Designing a nanobody against ribosomal protein eL33

A tyrosine stands out among the valines, isoleucines and leucine that make up much of a binding site on eL33, a protein of the large ribosomal subunit from Thermoproteota. The site is built mostly from beta strands, which offer a nanobody both side chains to rest against and backbone groups to pair with. All structures and binding outcomes described here are computed, not measured.

Target sequence: MAETQIKVYTGVILGYRRGSNTQYERQMLIRVDGINSRSEASRLIGWRVAYRDKKGRVFKGKIVRVHGNKGVVIAVFDPPLPGQAIGDNVYIYPKGVILEF

Starting nanobody: DVQLVESGGGLVQAGGSLRLSCAASGFSISSYTMYWGRQAPGKGREWVSFISGGGDLRAYASSVKGRFTISRDNAKNTLYLQMNNLKPEDTALYYCAKGTNGPSWEDVDSWGQGTQVTVSS

Computed backbone of the complex, before any changes:
């Protein structure tokens, strides 16, 4: 049962999370492919996110919040993603899965 | 017809190594995510590792990280699992699987028959 739970989603980085006059530089909005509701997206809270840039550098984050009702989530990255990551693909995976690039 | 044929299993002492092979036919392994899974007696299926189409992403269950390495040879249309530092708990039927274009393990559409790995202590 638990062994059949390995899932890896793809998603697209939409941009930084913003307040009125604040950009949260570590927090990114991500549209998760195949996830189209808040209910589905909420199951991804705590999941890991990995972004690999064109130079092969890997940035890792964690989904902390659902944004809206259409399958967008907020992930915190440490270190923060560069602005050039916007529009690029990421991988979203559960804690028990170890990704290597 | 899609066909997946595993080989390389056997009996090995703890601490030993085996290399499993999965010969694929009927499709190109470079076009799909390919998986290794295992099933021990009395336990459910456990996914062990996968490699993405294109080969630039590999994933492992935490229980095998650092000991197992997935790889493939596109020219031979063959998937491999190098298993090092084997433990008795690695004893299982090991099988490879072909994914679809979906994002998850549940998107497997073809399975091999498996090859038995037995690790004695």
């Amino acid at each position: 049962m638990a062994e059949t739970q390995i899932k890896v989603y793809t998603g697209v980085i939409l941009g930084y999370r913003r307040g009125s006059n604040t950009q949260y530089e570590r927090q990114m909005l991500i549209r998760v492919d195949g996830i189209n509701s808040r209910s589905e997206a909420s199951r991804l809270i705590g999941w890991r996110v990995a972004y690999r840039d064109k130079k092969g550098r890997v940035f890792k984050g964690k989904i902390v919040r659902v944004h809206g009702n259409k399958g967008v989530v907020i992930a915190v990255f440490d270190p923060p993603l560069p602005g050039q990551a916007i529009g690029d693909n990421v991988y979203i995976y559960p804690k028990g899965v170890i990704l290597e690039f | 017809d899609v066909q997946l044929v595993e080989s390389g299993g056997g009996l090995v002492q703890a601490g030993g190594s085996l290399r499993l092979s999965c010969a694929a036919s009927g499709f190109s392994i470079s076009s799909y995510t390919m998986y290794w899974g295992r099933q021990a007696p009395g336990k459910g299926r456990e996914w062990v590792s996968f490699i993405s189409g294109g080969g630039d992403l590999r994933a492992y269950a935490s229980s095998v990280k650092g000991r197992f390495t997935i790889s493939r040879d596109n020219a031979k249309n063959t998937l491999y699992l190098q298993m090092n530092n084997l433990k008795p708990e690695d004893t299982a039927l090991y099988y490879c699987a072909k994914g679809t274009n979906g994002p998850s393990w549940e998107d497997v559409d073809s399975w091999g028959q498996g090859t038995q790995v037995t690790v004695s202590s």

Residues are numbered sequentially along each chain, without an antibody numbering scheme. In the starting complex, the binder's R58, Y60 and S62 form backbone hydrogen bonds with the target's E100, I98 and G96, respectively. In the binder's CDR3 loop, P103 and W105 pair in the same way with target V8 and I6, while E106 forms a salt bridge with target K7. Binder W47, F50, L57 and K65 add side-chain packing. Each variant is made from, and compared with, the parent sequence, meaning the best design so far.

What happens when L57G and R58L are made together in CDR2? Predicted binding is reduced. In the parent sequence, L57 rests against target Y91, L99 and F101, and the backbone of R58 bonds to target E100. The variant cannot be placed reliably, so its contacts are unknown. Glycine removes a hydrophobic side chain and leucine removes a positive charge near a glutamate, so either mutation could be responsible.

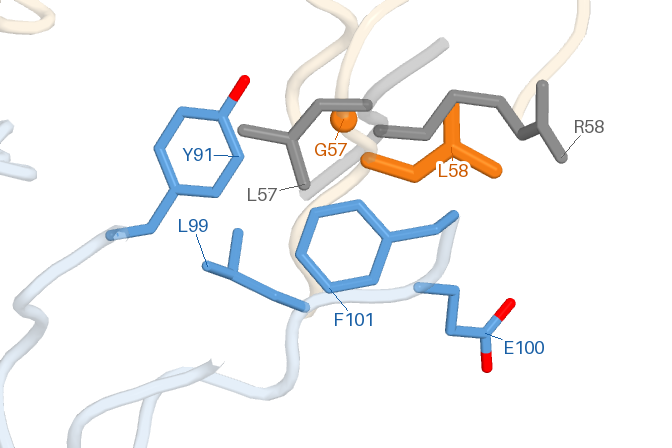
L57G and R58L are shown with old side chains in gray, new ones in orange, and target Y91, L99, E100 and F101 in blue. Each close-up shows one of several predicted models, with close polar atoms joined by dashes; the discussion ignores those that don't recur across predictions.

How does the complex respond to S104N in CDR3? This mutation is predicted to stabilize it. Serine only grazes target I6 and K7, and the larger asparagine only grazes target Y9, so the contacts do not explain the gain. S104N joins the parent sequence, in whose model binder P103 and W105 now make only faint contact with the target.

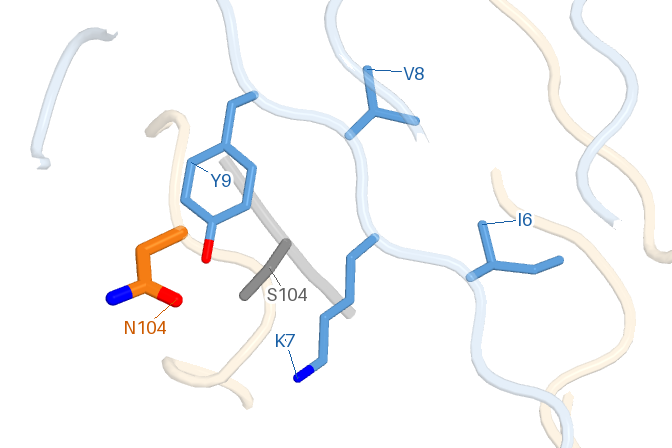
S104N is shown with target I6, K7, V8 and Y9.

What is the effect of moving a side-chain branch with L57I? The variant is predicted to bind more weakly. Isoleucine still meets target Y91 and F101 but loses leucine's contact with target L99. The two side chains are equal in size and similarly hydrophobic, which suggests that shape matters here: branching closer to the backbone may make it harder to reach all three partners.

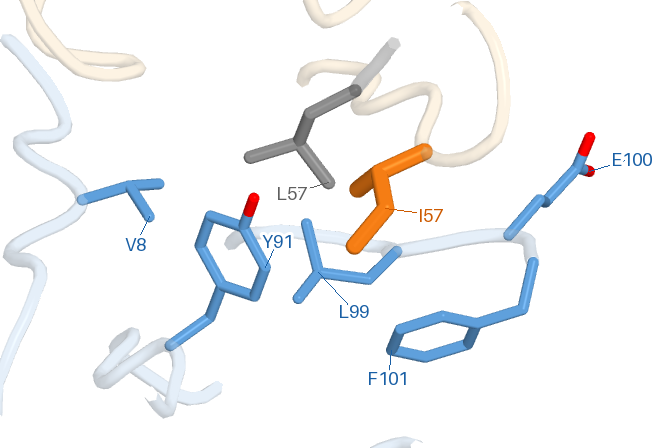
L57I is shown among target V8, Y91, L99, E100 and F101.

What follows from W105Q, which trades a large CDR3 ring for a polar amide? Predicted binding is essentially unchanged. Tryptophan lies at the fringe of target I6 and K7, whereas glutamine sits against target V8 and forms a backbone hydrogen bond with it. The ring appears dispensable in this setting, or the new contacts make up for its loss. The parent sequence keeps W105.

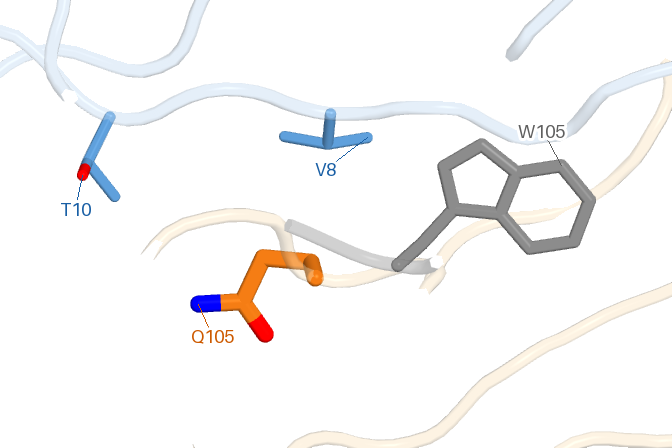
W105Q is shown near target V8 and T10, with the old binder overlaid on the new pose.

How does R58Q fare in CDR2? It is expected to reduce affinity. Arginine bonds to target E100 through its backbone, as glutamine could in principle do too, but the variant yields no dependable structure in which to check. One plausible reading is that the positive side chain also attracts the acidic E100, even without a defined salt bridge.

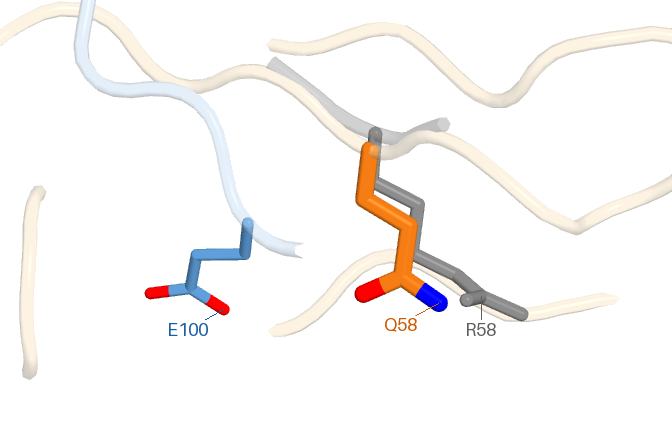
R58Q is shown beside target E100.

What do A59S in CDR2 and P103L in CDR3 do in combination? They are predicted to destabilize the complex greatly. Binder A59 lightly brushes target V97, I98 and L99, and binder P103 brushes target V8 and T10; where the new side chains sit is uncertain. Serine brings a hydroxyl toward a hydrophobic stretch, while leucine removes proline's restraint on the loop. The pair does not reveal which change matters more.

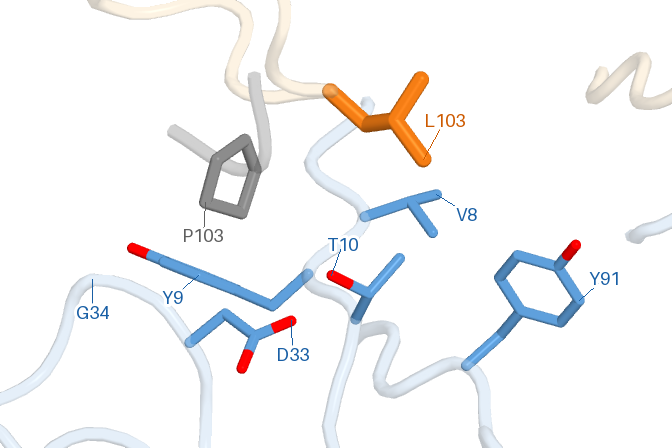
P103L is shown near target V8, Y9, T10 and Y91, with the variant overlaid on the earlier design's pose.

What does adding one hydroxyl through F50Y do? Predicted binding is reduced. This CDR2 phenylalanine lies against target I6 and V8, and the tyrosine variant has no trustworthy modelled arrangement. Neither of those target side chains can form a hydrogen bond, so the likely cost is taking a polar group out of water without giving it a partner.

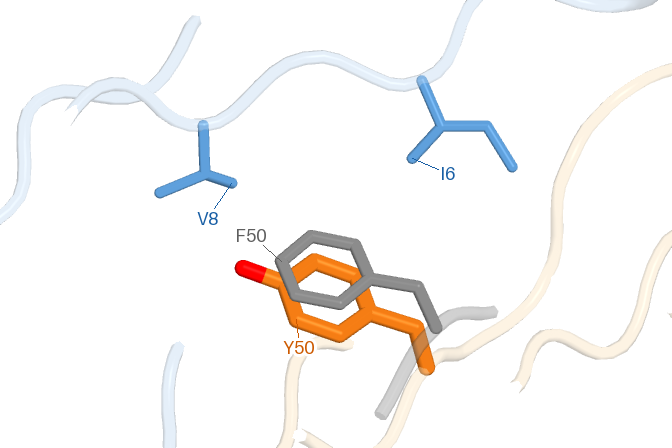
F50Y is shown with target I6 and V8.

What if L57I is paired with W105Y? Predicted binding stays about the same. This time isoleucine reaches target Y91, L99 and F101, just as leucine does. At binder position 105, tyrosine replaces tryptophan's faint contacts with packing against target V8 and Y91 and a backbone hydrogen bond to V8. Since L57I alone reduces predicted binding in the same parent sequence, W105Y seems to compensate for it. Neither mutation is carried forward.

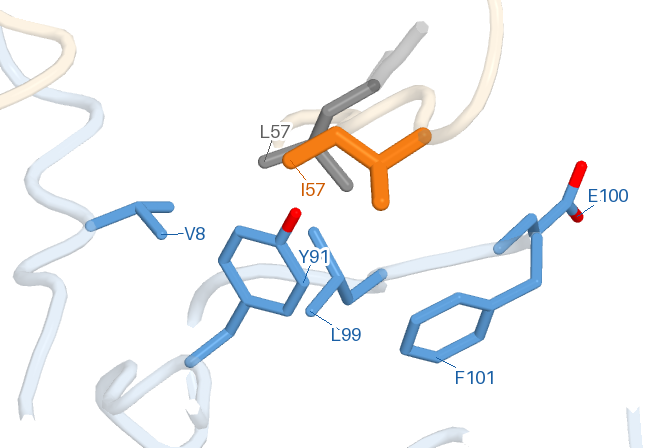
L57I from the double variant is shown with target V8, Y91, L99, E100 and F101.

How does P103Q affect the complex? Its predicted stability is about the same. Where proline only skims the target, glutamine lies against target V8 and forms a backbone hydrogen bond with it. Nearby, binder N104 gains contact with target K7, and binder W105 regains its backbone bond to target I6. More contacts need not mean tighter predicted binding, perhaps because holding a flexible, polar side chain against valine has its own cost. Proline stays.

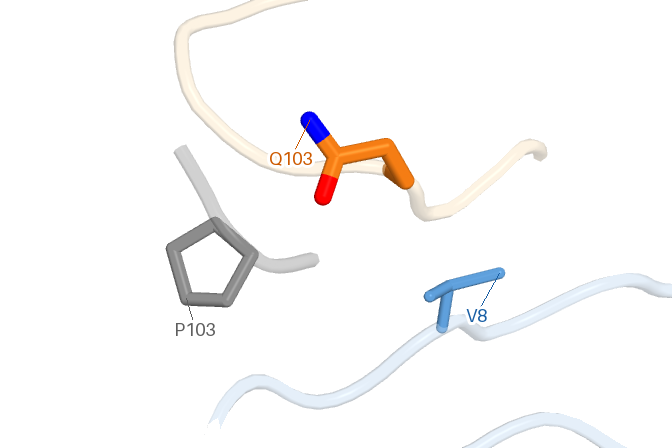
P103Q is shown at target V8, with the old binder overlaid on the new pose.

And what does P103Y do at the same position? The variant is predicted to bind much more tightly. Tyrosine lies against target V8 and bonds to its backbone. Binder N104 gains contact with target K7, binder W105 bonds to the backbone of target I6, and binder E106 meets target Q5, although binder F50 loses contact with target I6. Glutamine produces most of the same gains with no predicted benefit, so they are unlikely to be the whole explanation. A broad, rigid ring probably covers the hydrophobic surface around V8 more effectively. P103Y enters the parent sequence.

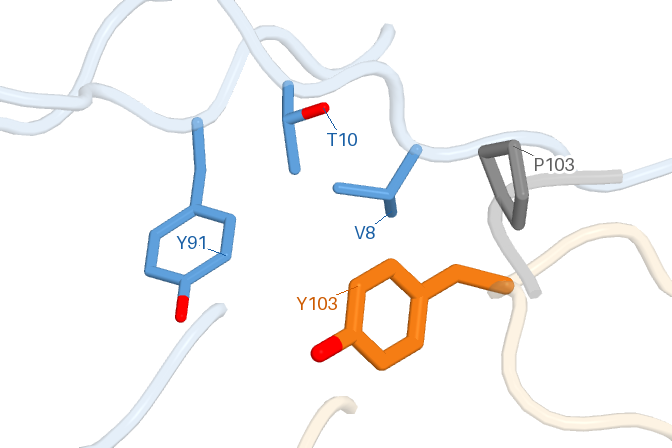
P103Y is shown with target V8, T10 and Y91, with the old binder overlaid on the new pose.

What comes of placing a tyrosine in CDR2 with A59Y? Predicted binding is sharply reduced. Alanine makes only glancing contact with target V97, I98 and L99, and the variant cannot be positioned with confidence. However, A59 lies between binder R58 and Y60, both of which bond to the target's backbone. A bulky ring may push the two chains apart here, so light contact should not be read as spare room.

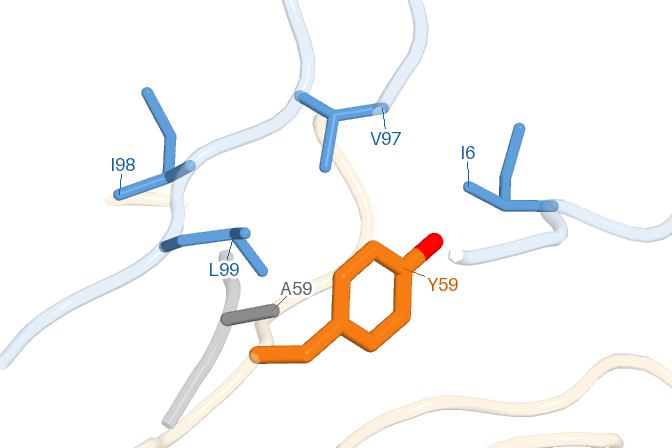
A59Y is shown with target I6, V97, I98 and L99.

What happens when N104D and E106R rearrange the charges of CDR3? Together they are expected to enhance affinity. Aspartate keeps asparagine's packing against target K7 and adds a salt bridge to it. At binder position 106, glutamate's packing against target Q5 gives way to arginine's marginal contact with Q5 and K7. The salt bridge is the most visible explanation, but neither mutation is tested alone. Both are carried forward.

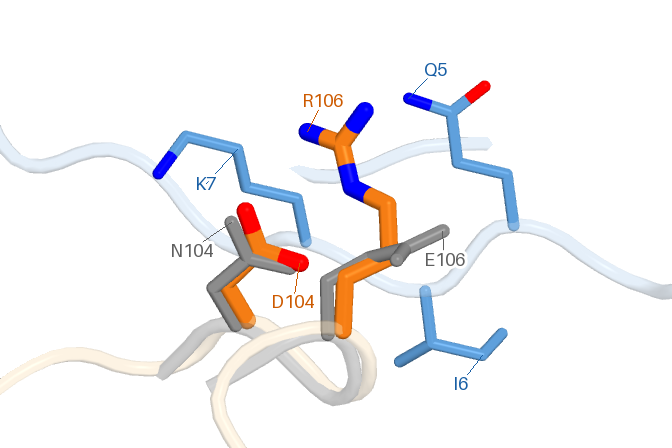
N104D and E106R are shown with target Q5, I6 and K7.

What is the result of N101T, earlier in CDR3? Predicted binding is effectively unchanged. Neither asparagine nor threonine makes a lasting contact with the target, so exchanging these small polar residues presumably leaves the interface alone. The parent sequence retains N101.

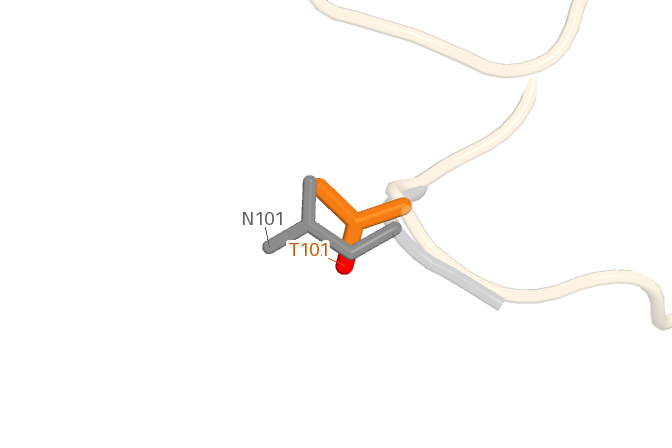
N101T is shown with no target residue close enough to be drawn.

How do two threonines, Y103T and R106T, fare in CDR3? This variant is predicted to bind far more weakly. In the parent sequence, Y103 now rests against both V8 and Y91 of the target. Threonine still forms a hydrogen bond to the V8 backbone but loses that packing, and binder W105 loses its packing against target I6. At binder position 106, faint contact with target Q5 and K7 shrinks to Q5 alone. Loss of the ring looks like the main cause, though the pair cannot establish that.

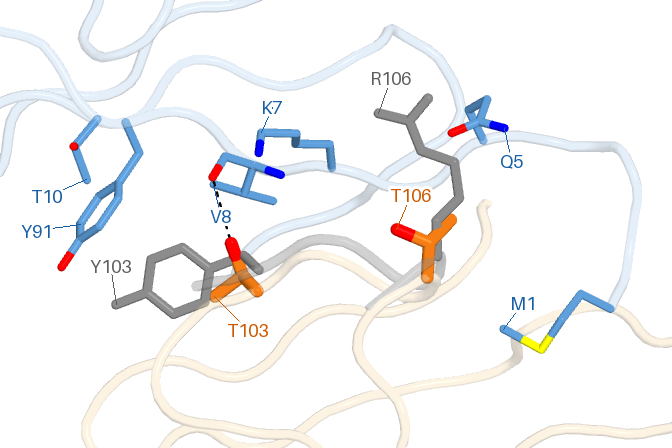
Y103T and R106T are shown with target Q5, K7, V8, T10 and Y91.

What does removing a CDR2 side chain with D56G do? Expected affinity is about the same. Aspartate and glycine both sit at the edge of the interface, scarcely reaching target E100 and F101. The acidic side chain seems to contribute little either way, and the mutation is not kept.

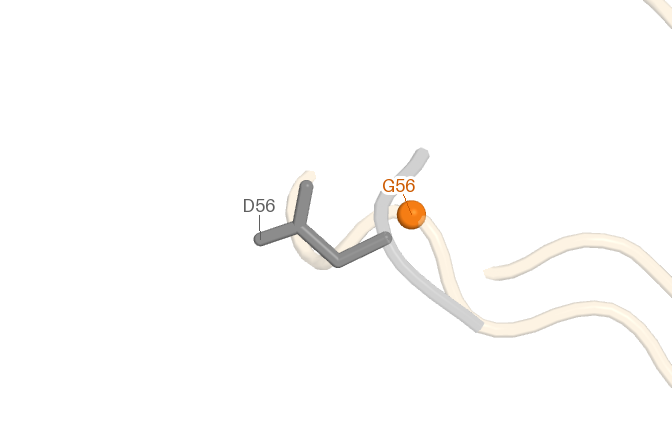
D56G is shown with no target residue near enough to appear.

How does the complex respond when R106Q removes a positive charge? Predicted binding is again essentially unchanged, and R106 stays. Arginine grazes target Q5 and K7, while glutamine grazes only Q5. A positive charge therefore seems unnecessary here. This points toward binder D104 as the source of the earlier gain, although removing the glutamate from position 106 may also have helped.

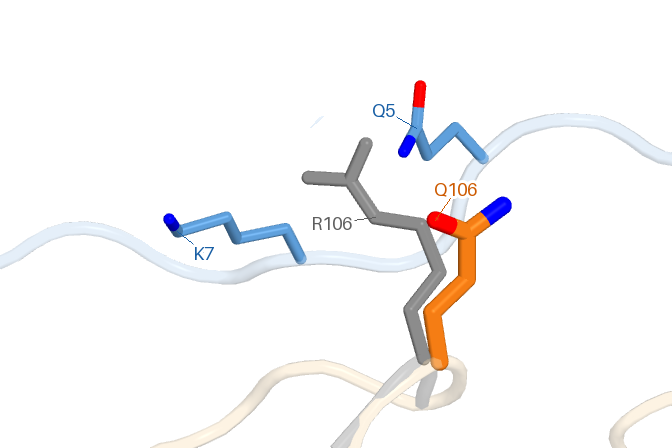
R106Q is shown beside target Q5 and K7.

What is the effect of Y103F, which keeps the ring and drops the hydroxyl? The variant is predicted to bind about as tightly as the parent sequence. Phenylalanine preserves both the packing against target V8 and Y91 and the backbone hydrogen bond with V8. This supports the inference that the ring is the useful part of the side chain. The parent sequence keeps its tyrosine.

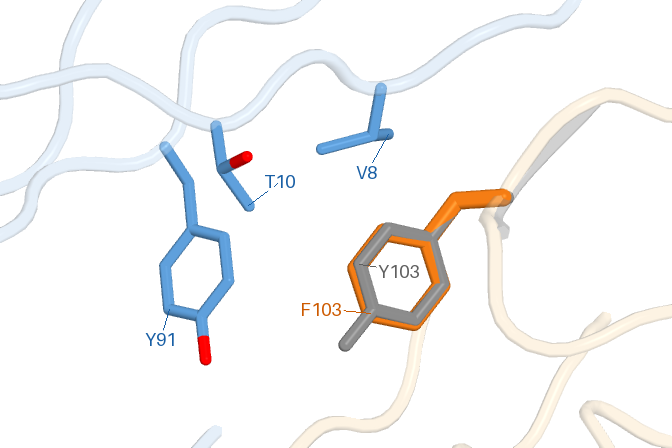
Y103F is shown with target V8, T10 and Y91.

The best design overall carries P103Y, S104D (reached by way of asparagine) and E106R, all in CDR3. Its predicted binding is greatly improved over that of the starting nanobody, and its interface is modelled with moderate confidence.

Final nanobody: DVQLVESGGGLVQAGGSLRLSCAASGFSISSYTMYWGRQAPGKGREWVSFISGGGDLRAYASSVKGRFTISRDNAKNTLYLQMNNLKPEDTALYYCAKGTNGYDWRDVDSWGQGTQVTVSS

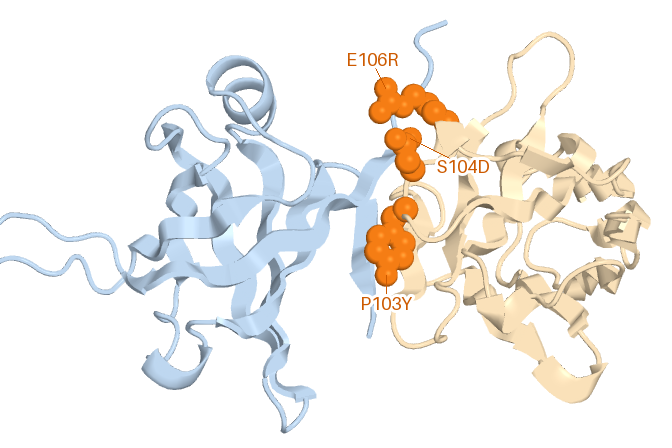
The whole final complex is shown with the target in pale blue, the binder in pale orange, and the side chains that differ from the start as orange spheres.

Against this target, the predictions favor a binder that pairs with two stretches of backbone and covers the hydrophobic side chains beside them. Binder R58, Y60 and S62 bond to target E100, I98 and G96, while binder Y103 and W105 bond to target V8 and I6. The framework also contributes W47 against target I6 and V97, and K65 against target I98, though no variant tests the framework positions.

In CDR3, the clearest preference is for an aromatic ring at position 103, either tyrosine or phenylalanine, lying over target V8 and Y91. An aspartate at binder position 104, facing target K7, probably helps as well. In CDR2, the predictions favor keeping phenylalanine at 50, leucine at 57, arginine at 58 and the small alanine at 59. Binder positions 56, 101, 105 and 106 each tolerate the single mutation tried there. The changes to avoid are a hydroxyl on the ring at 50, loss of leucine's reach at 57, loss of the positive charge at 58, bulk at 59 and, most likely, a small polar side chain in place of the ring at 103.